Antibody variants against tetratricopeptide repeat protein 9B

The target was tetratricopeptide repeat protein 9B: PESREIQKAVEFKAEGNRCYKEKKFREAIGKYHRALLQLKGVQGRAGAGSPEQSPPGPGRRPLSEEQLRLVESTEVECYDSL

The starting antibody Fv, numbered sequentially along each chain, was: VH: QVQLQESGPGLVKPSETLSLTCTVSGFSIDPGLWHWVRQAPGKGLEWLGVIFLNVEPEYNTPFTSRLTISVDTSKNQFSLKLSSVTAADTAVYYCARLPSIRDDHWGQGTLVTVSS VL: EIVLTQSPDFQSVTPKEKVTITCRASQSVTTLLHWYQQKPDQSPKLLIKHASRLLSGIPSRFSGSGSGTDFTLTINSLEAEDAATYYCQQFRLFIGTFGQGTKLEIK

Predicted complex (target, then binder):
């Protein structure tokens, strides 16, 4: 159900949290930024193979409501931790 | 402890390139989200763009063809170049660390005047 | 592109009165909306992050609320030093936008 980019964003956020608990704050910031970059790719909704040639939407289904909630909560939590 | 300071020429001729550098002290620029914001005299704040280390910068749409933001981690600096300037580009230019984790950090701002 | 529209553009206010400033986003920004204060010849200063979180050192008369597209900054009992221009700002997914600003003056 989740796209690969959403899954990676969640993983980067979790790694950032671990770094934060270990007081590795510079590394934690880096992980949260990586998570946000993955979410930016999802919002673009680029089709497989040729994202630069297509406007968002064609060739790829819109995110489900559940995926959208996950994207939005992950984004908020990343900025909150930055 | 974190301080940002803009530097560069205060006067630029029309059609030339405006070039500014933000020097960051008290904190490593790598990694981080580093912004340029400007404010024309008597006007509101205008977001220009952001850079995160080795990722392509993001620019406000009107500036995508003229604006370059770059980082030099060895000097703990990030920079702005705005090409083909006109009088409309006269503004106070701020560098900033946004969004804030605990606090925001802004430079003091530097006025750049575009005039013949 | 997310456009932020503030209201009012300008307001002249008596000390100790309650002031309300609104910010409307053209599309949802979730809770990722921030409020800044700027006094003449100074850099902006963050007051509230994430719609409602007051930063340390900011007086408790300031508060924020809202989610999605409609947000409010409230100054519960205006002080003379609150005369300034106030901006809302969003930064969803690395693209930033400021509202046009609301200038408050003291009567």

All structures and changes in binding came from computation, not experiment.

1. Heavy E58Q was paired with light L93H. The glutamate had formed a salt bridge with target K40, and the leucine had rested against target Q43. The variant ranked about level with the starting design, which remained the running best. In a shifted pose, heavy Q58 had no lasting contact, while light H93 met target K40 and made a backbone hydrogen bond to target Y79. The new contacts may have offset the lost salt bridge.

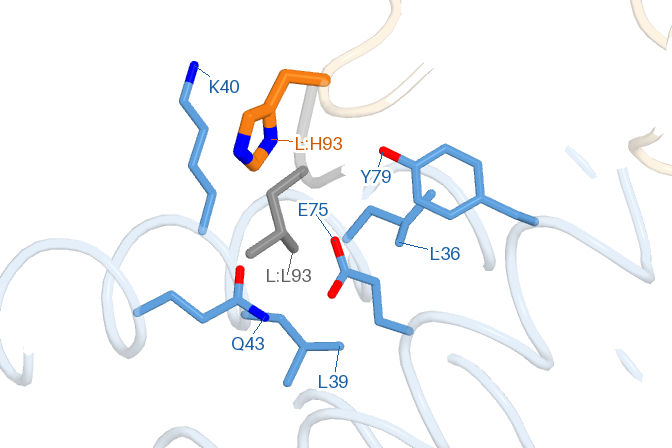
Light L93H near target K40, Q43 and Y79, with the old side chain gray, the new one orange and target residues blue. These views use one predicted model apiece and draw its polar contacts as dashes; the discussion ignores those that don't recur across predictions.

2. Heavy E58L replaced the same partner of target K40, and heavy S100T changed a serine with no regular contact. The predicted effect was negative. No reliable pose emerged, so the cause was uncertain, although leucine cannot form the glutamate's salt bridge.

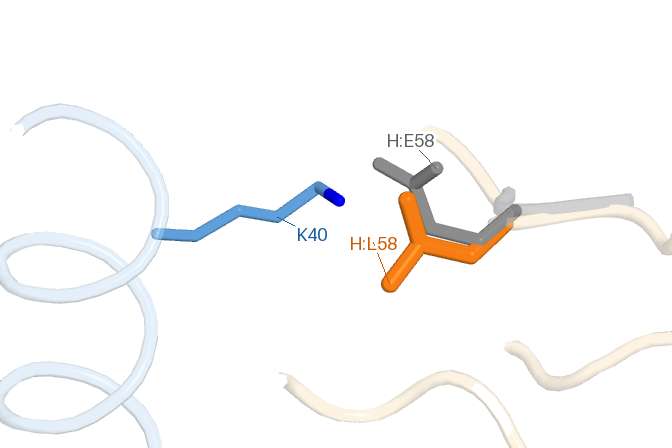
Heavy E58L beside target K40, with the variant laid onto the earlier design's pose.

3. Heavy I101K and light L93K put lysines where aliphatic side chains had touched target L82 and Q43, respectively. This variant ranked higher and became the running best. The pose shifted, with heavy K101 lying against target Y20 and bonding backbone to backbone with target L82. Light K93 touched target K40 and Q43 and made a backbone hydrogen bond to target Y79. Lysine's long, flexible stem may have allowed both packing and backbone bonding, but neither replacement was tested alone.

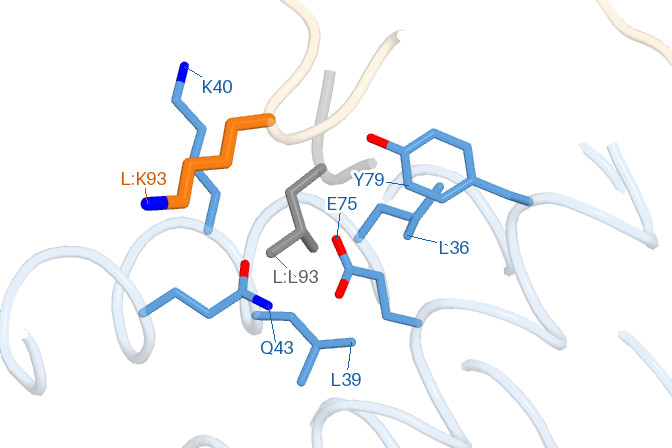
Light L93K among target K40, Q43, E75 and Y79.

4. Heavy F27W altered a residue with no persistent contact, while light R92G removed an arginine paired with target E75. The result was a predicted loss. Light G92 only grazed target E75 and Y79, and light F91 lost its backbone hydrogen bond to target Y79. The missing charge and a looser loop probably outweighed packing gained elsewhere.

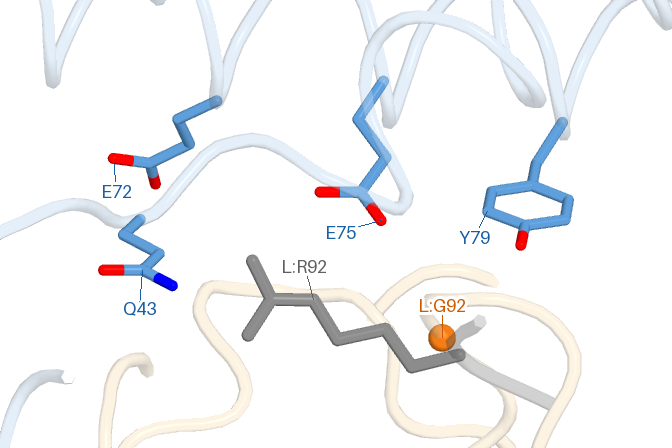
Light R92G near target Q43, E75 and Y79.

5. Heavy L33F came with light L32F, H50Y and F94L. Heavy L33 had brushed target H33 and L82. Light L32 had lain against target E75, V76 and Y79, light H50 against target D80, and light F94 against target H33, L36 and L37. The variant was a far poorer predicted binder. It could not be placed with confidence. Larger rings may have crowded the target's helices, though no single replacement could be blamed.

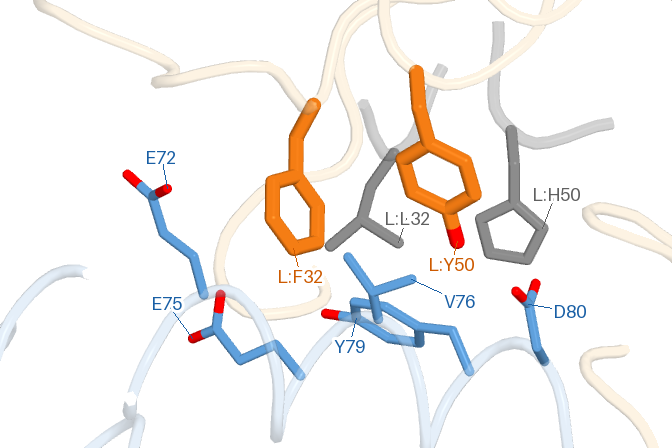
Light L32F and H50Y with target E75, V76, Y79 and D80.

6. Heavy G32S accompanied light F91L and F94L. The glycine had skimmed target I29, light F91 had packed and bonded with target Y79, and light F94 had covered target H33, L36 and L37. The variant ranked lower. Heavy S32 and light L91 kept the old contacts, while light L94 left target H33 and engaged target Y79. Light K49 lost its salt bridge to target D80, and light K93 its hold on target K40 and Y79. Leucines may have filled this surface less well than aromatic rings.

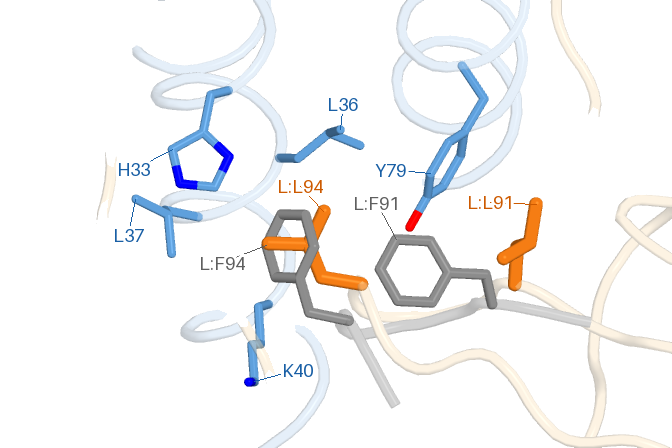
Light F94L and F91L with target H33, L36, L37 and Y79.

7. Heavy G32A and V55E were combined with light T30S and K93D. Heavy G32 had grazed target I29, heavy V55 had touched target H33, light T30 had met target E72, and light K93 had engaged target K40, Q43 and Y79. A predicted gain made this the running best. Light D93 kept target K40 and Y79 and added a hydrogen bond to the backbone of target G41. Light S30 retained its contact, whereas heavy A32 and E55 made little or none. An acid plausibly suited the neighbourhood of target K40 better than lysine, despite the like charge of target E75, but its contribution was not isolated.

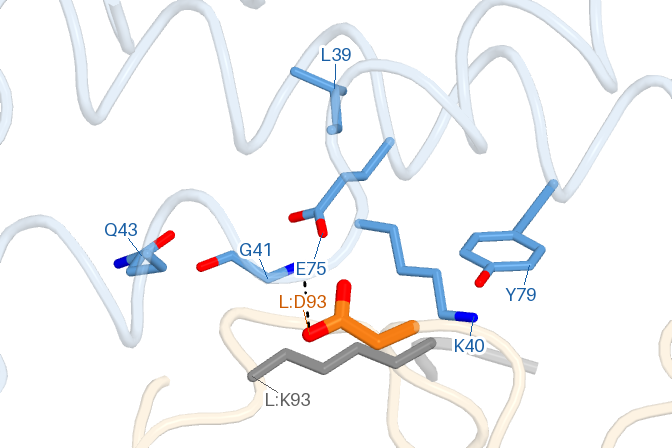
Light K93D near target K40, G41, E75 and Y79.

8. Heavy D30A and F52S joined light L32W and R92E. Heavy D30 had paired with target R26, and heavy F52 had covered target I29 and H33. Light L32 had touched target E75, V76 and Y79, while light R92 had bonded to target Q43 and E75. The predicted effect was strongly negative. No dependable pose was found. Removing salt bridges, losing a ring and setting an acid beside target E75 could each have contributed.

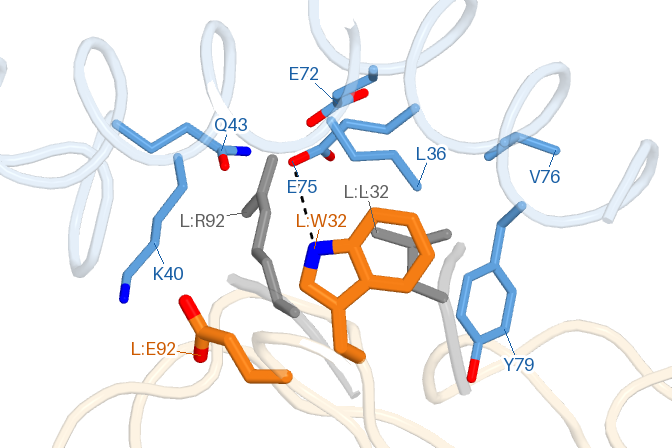
Light L32W and R92E with target Q43, E75, V76 and Y79.

9. Heavy F52L was made with light K49G, R92K and F94A. Between them, the phenylalanines had contacted target I29, H33, L36, L37 and Y79. Light K49, a framework residue, had paired with target D80, and light R92 with target E75. A large predicted loss followed. The pose was unresolved, but smaller side chains presumably left the hydrophobic patch poorly covered.

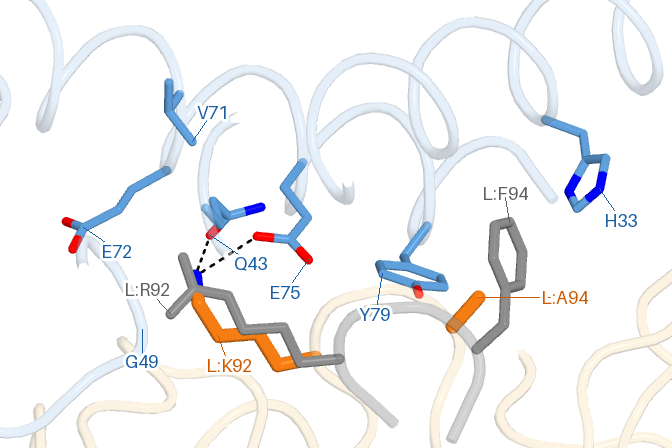
Light R92K and F94A with target H33, Q43, E75 and Y79.

10. The replacements were heavy P31A, L33E and K101R. The proline had rested on target R26 and I29, the leucine had touched target L82, and the lysine had shared a backbone bond with that same residue. The variant ranked far lower. Heavy A31 scarcely reached target I29, and light F94 lost its backbone bond to target Y79. Yet heavy E33 bonded to target H33, and heavy R101 added target Y20 and S81. These contacts perhaps could not repay the loss of proline packing and the cost of burying an acid.

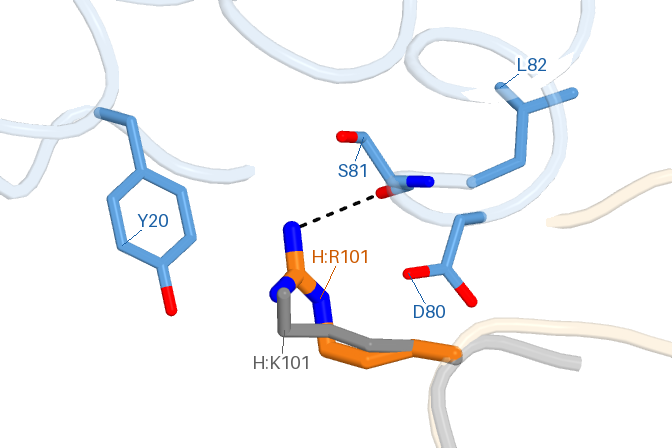
Heavy K101R beside target Y20, S81 and L82.

11. Heavy D30Y replaced the salt bridge partner of target R26, and light H50Y a histidine lying against target V76 and D80. Predicted binding was essentially unchanged, and the running best stood. Heavy Y30 leaned on target R26, while light Y50 added target Y79 and a hydrogen bond to the backbone of target D80. These additions may have balanced the loss of the salt bridge and of the bond between heavy K101 and target L82.

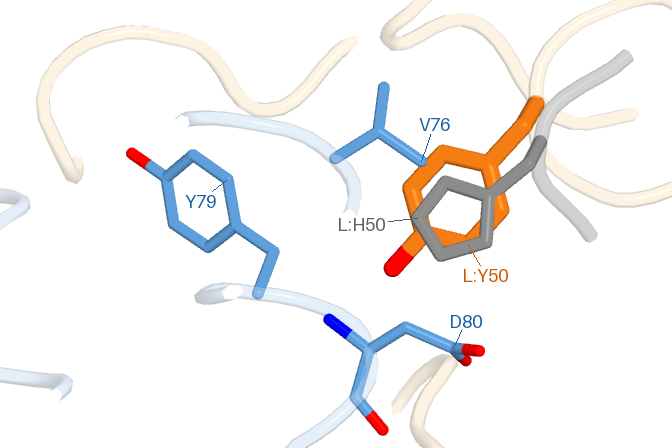
Light H50Y with target V76, Y79 and D80.

12. Heavy P31A and L33E were combined with heavy S100T. The proline had contacted target R26 and I29, while the leucine and, faintly, the serine had touched target L82. This was a poorer predicted binder. Heavy T100 settled against target L82, but heavy A31 again made scant contact and heavy E33 again bonded to target H33. The pair shared with variant 10 was the likely liability, although its members were not separated.

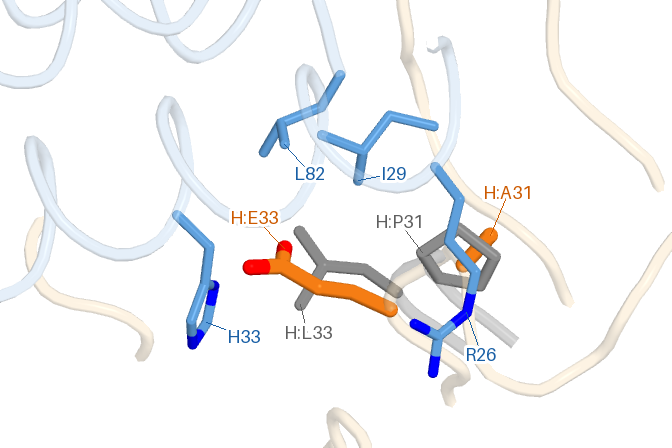
Heavy L33E and P31A with target R26, I29, H33 and L82.

13. Heavy L53A and K101R came with light F94Y. The leucine had lacked a stable contact, the lysine had bonded to the backbone of target L82, and the phenylalanine had spanned target H33, L36, L37 and Y79. The predicted effect was positive, and the variant became the running best. Light Y94 preserved the ring's contacts and hydrogen-bonded to target H33, as did heavy E55. Heavy R101 kept the backbone bond, reached target Y20 and bonded to target S81. Adding polar bonds without sacrificing packing probably helped, though the credit could not be divided.

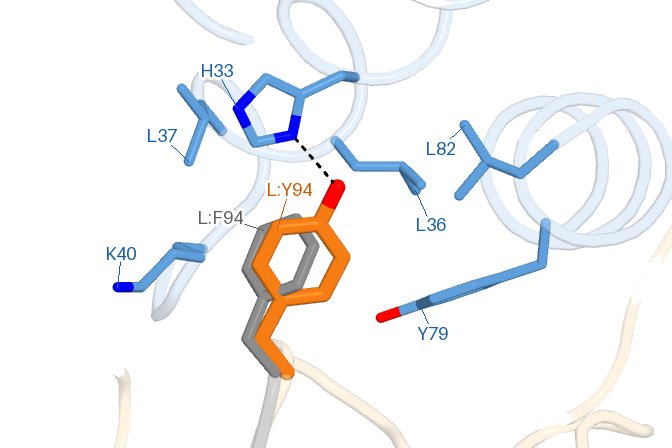
Light F94Y among target H33, L36, L37 and Y79.

14. Heavy P31A and F52A accompanied light R53T and Y94F. The heavy residues had together covered target R26, I29 and H33, light R53 had paired with target D80, and light Y94 had bonded to target H33. The predicted loss was large. Heavy A52 and light T53 fell out of contact, heavy A31 nearly so, and light F94 lacked the bond to target H33. Heavy S28 and D30 also lost hydrogen bonds to target R26. The damage was probably cumulative.

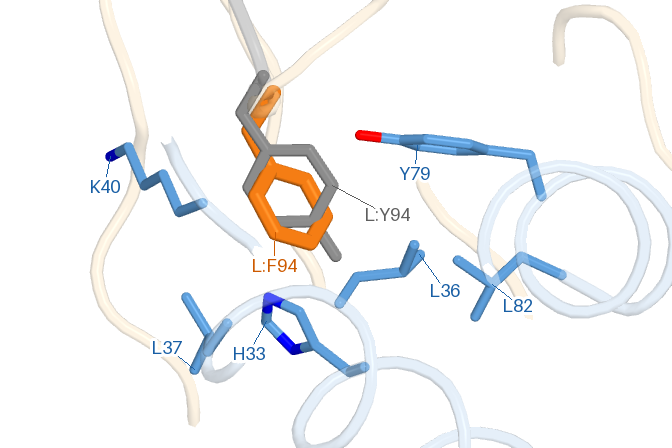
Light Y94F near target H33, L36, L37 and Y79.

15. Heavy P31L and R101K changed the proline against target R26 and I29 and the arginine engaging target Y20, S81 and L82. The variant ranked lower. Heavy L31 kept only target R26, heavy D30 lost its backbone bond to that residue, and heavy K101 lacked the bond to target S81. Proline's rigidity, arginine's bonding capacity or both may have mattered.

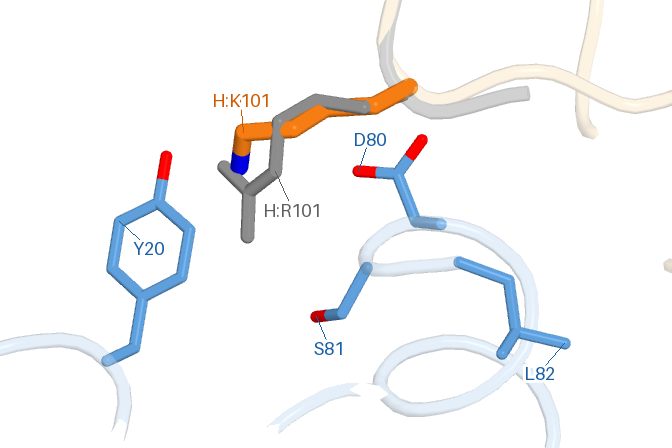
Heavy R101K beside target Y20, S81 and L82.

16. Heavy P31W and R101F were made with light H50Y and R92L. Heavy P31 had met target R26 and I29, and heavy R101 target Y20, S81 and L82. Light H50 had touched target V76 and D80, and light R92 had paired with target E75. The variant was a much poorer predicted binder. No trustworthy pose was available to explain this. Since light H50Y had been tolerated in variant 11, the lost proline and arginines were likelier causes.

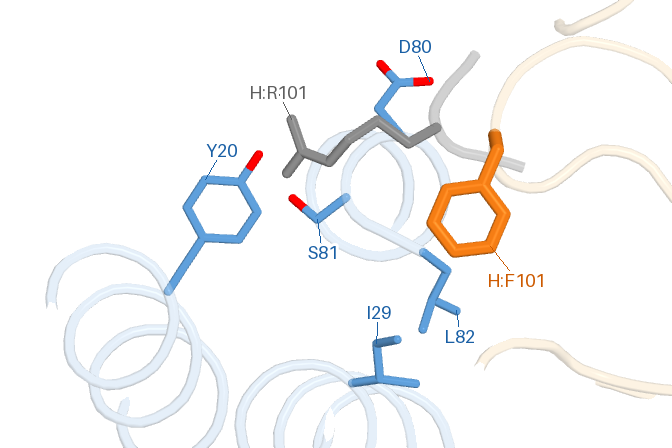
Heavy R101F with target Y20, I29, S81 and L82.

Variant 13 was the best overall and ranked far higher than the start, with a moderately confident predicted interface. It carried heavy G32A, L53A, V55E and I101R, and light T30S, L93D and F94Y.

Its sequence was: VH: QVQLQESGPGLVKPSETLSLTCTVSGFSIDPALWHWVRQAPGKGLEWLGVIFANEEPEYNTPFTSRLTISVDTSKNQFSLKLSSVTAADTAVYYCARLPSRRDDHWGQGTLVTVSS VL: EIVLTQSPDFQSVTPKEKVTITCRASQSVSTLLHWYQQKPDQSPKLLIKHASRLLSGIPSRFSGSGSGTDFTLTINSLEAEDAATYYCQQFRDYIGTFGQGTKLEIK

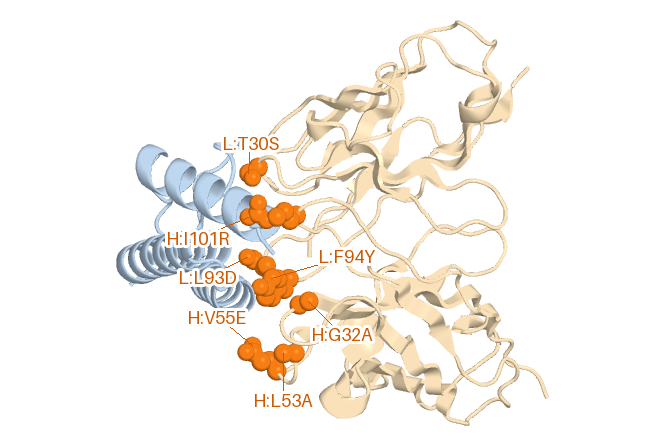
The final complex, with the target pale blue, the binder pale orange and side chains that differ from the start as orange spheres.

The predictions favored aromatic cover for the target's helical surface: heavy F52 over target I29 and H33, light F91 against target Y79, and light Y94 across target H33, L36, L37 and Y79. They also favored proline at heavy 31, leucine at heavy 33 and light 32, and backbone hydrogen bonds to target Y79 and L82, the latter from heavy R101, which also held target Y20 and S81. Complementary charges surrounded this core, with light R92 facing target E75, light K49 and R53 facing target D80, heavy E55 facing target R34, and heavy E58 and light D93 near target K40. The predictions disfavored combinations that shrank the central rings, removed heavy P31 or light R92, enlarged light L32 or put an acid at heavy 33. Because replacements always came in groups, each preference remained an inference.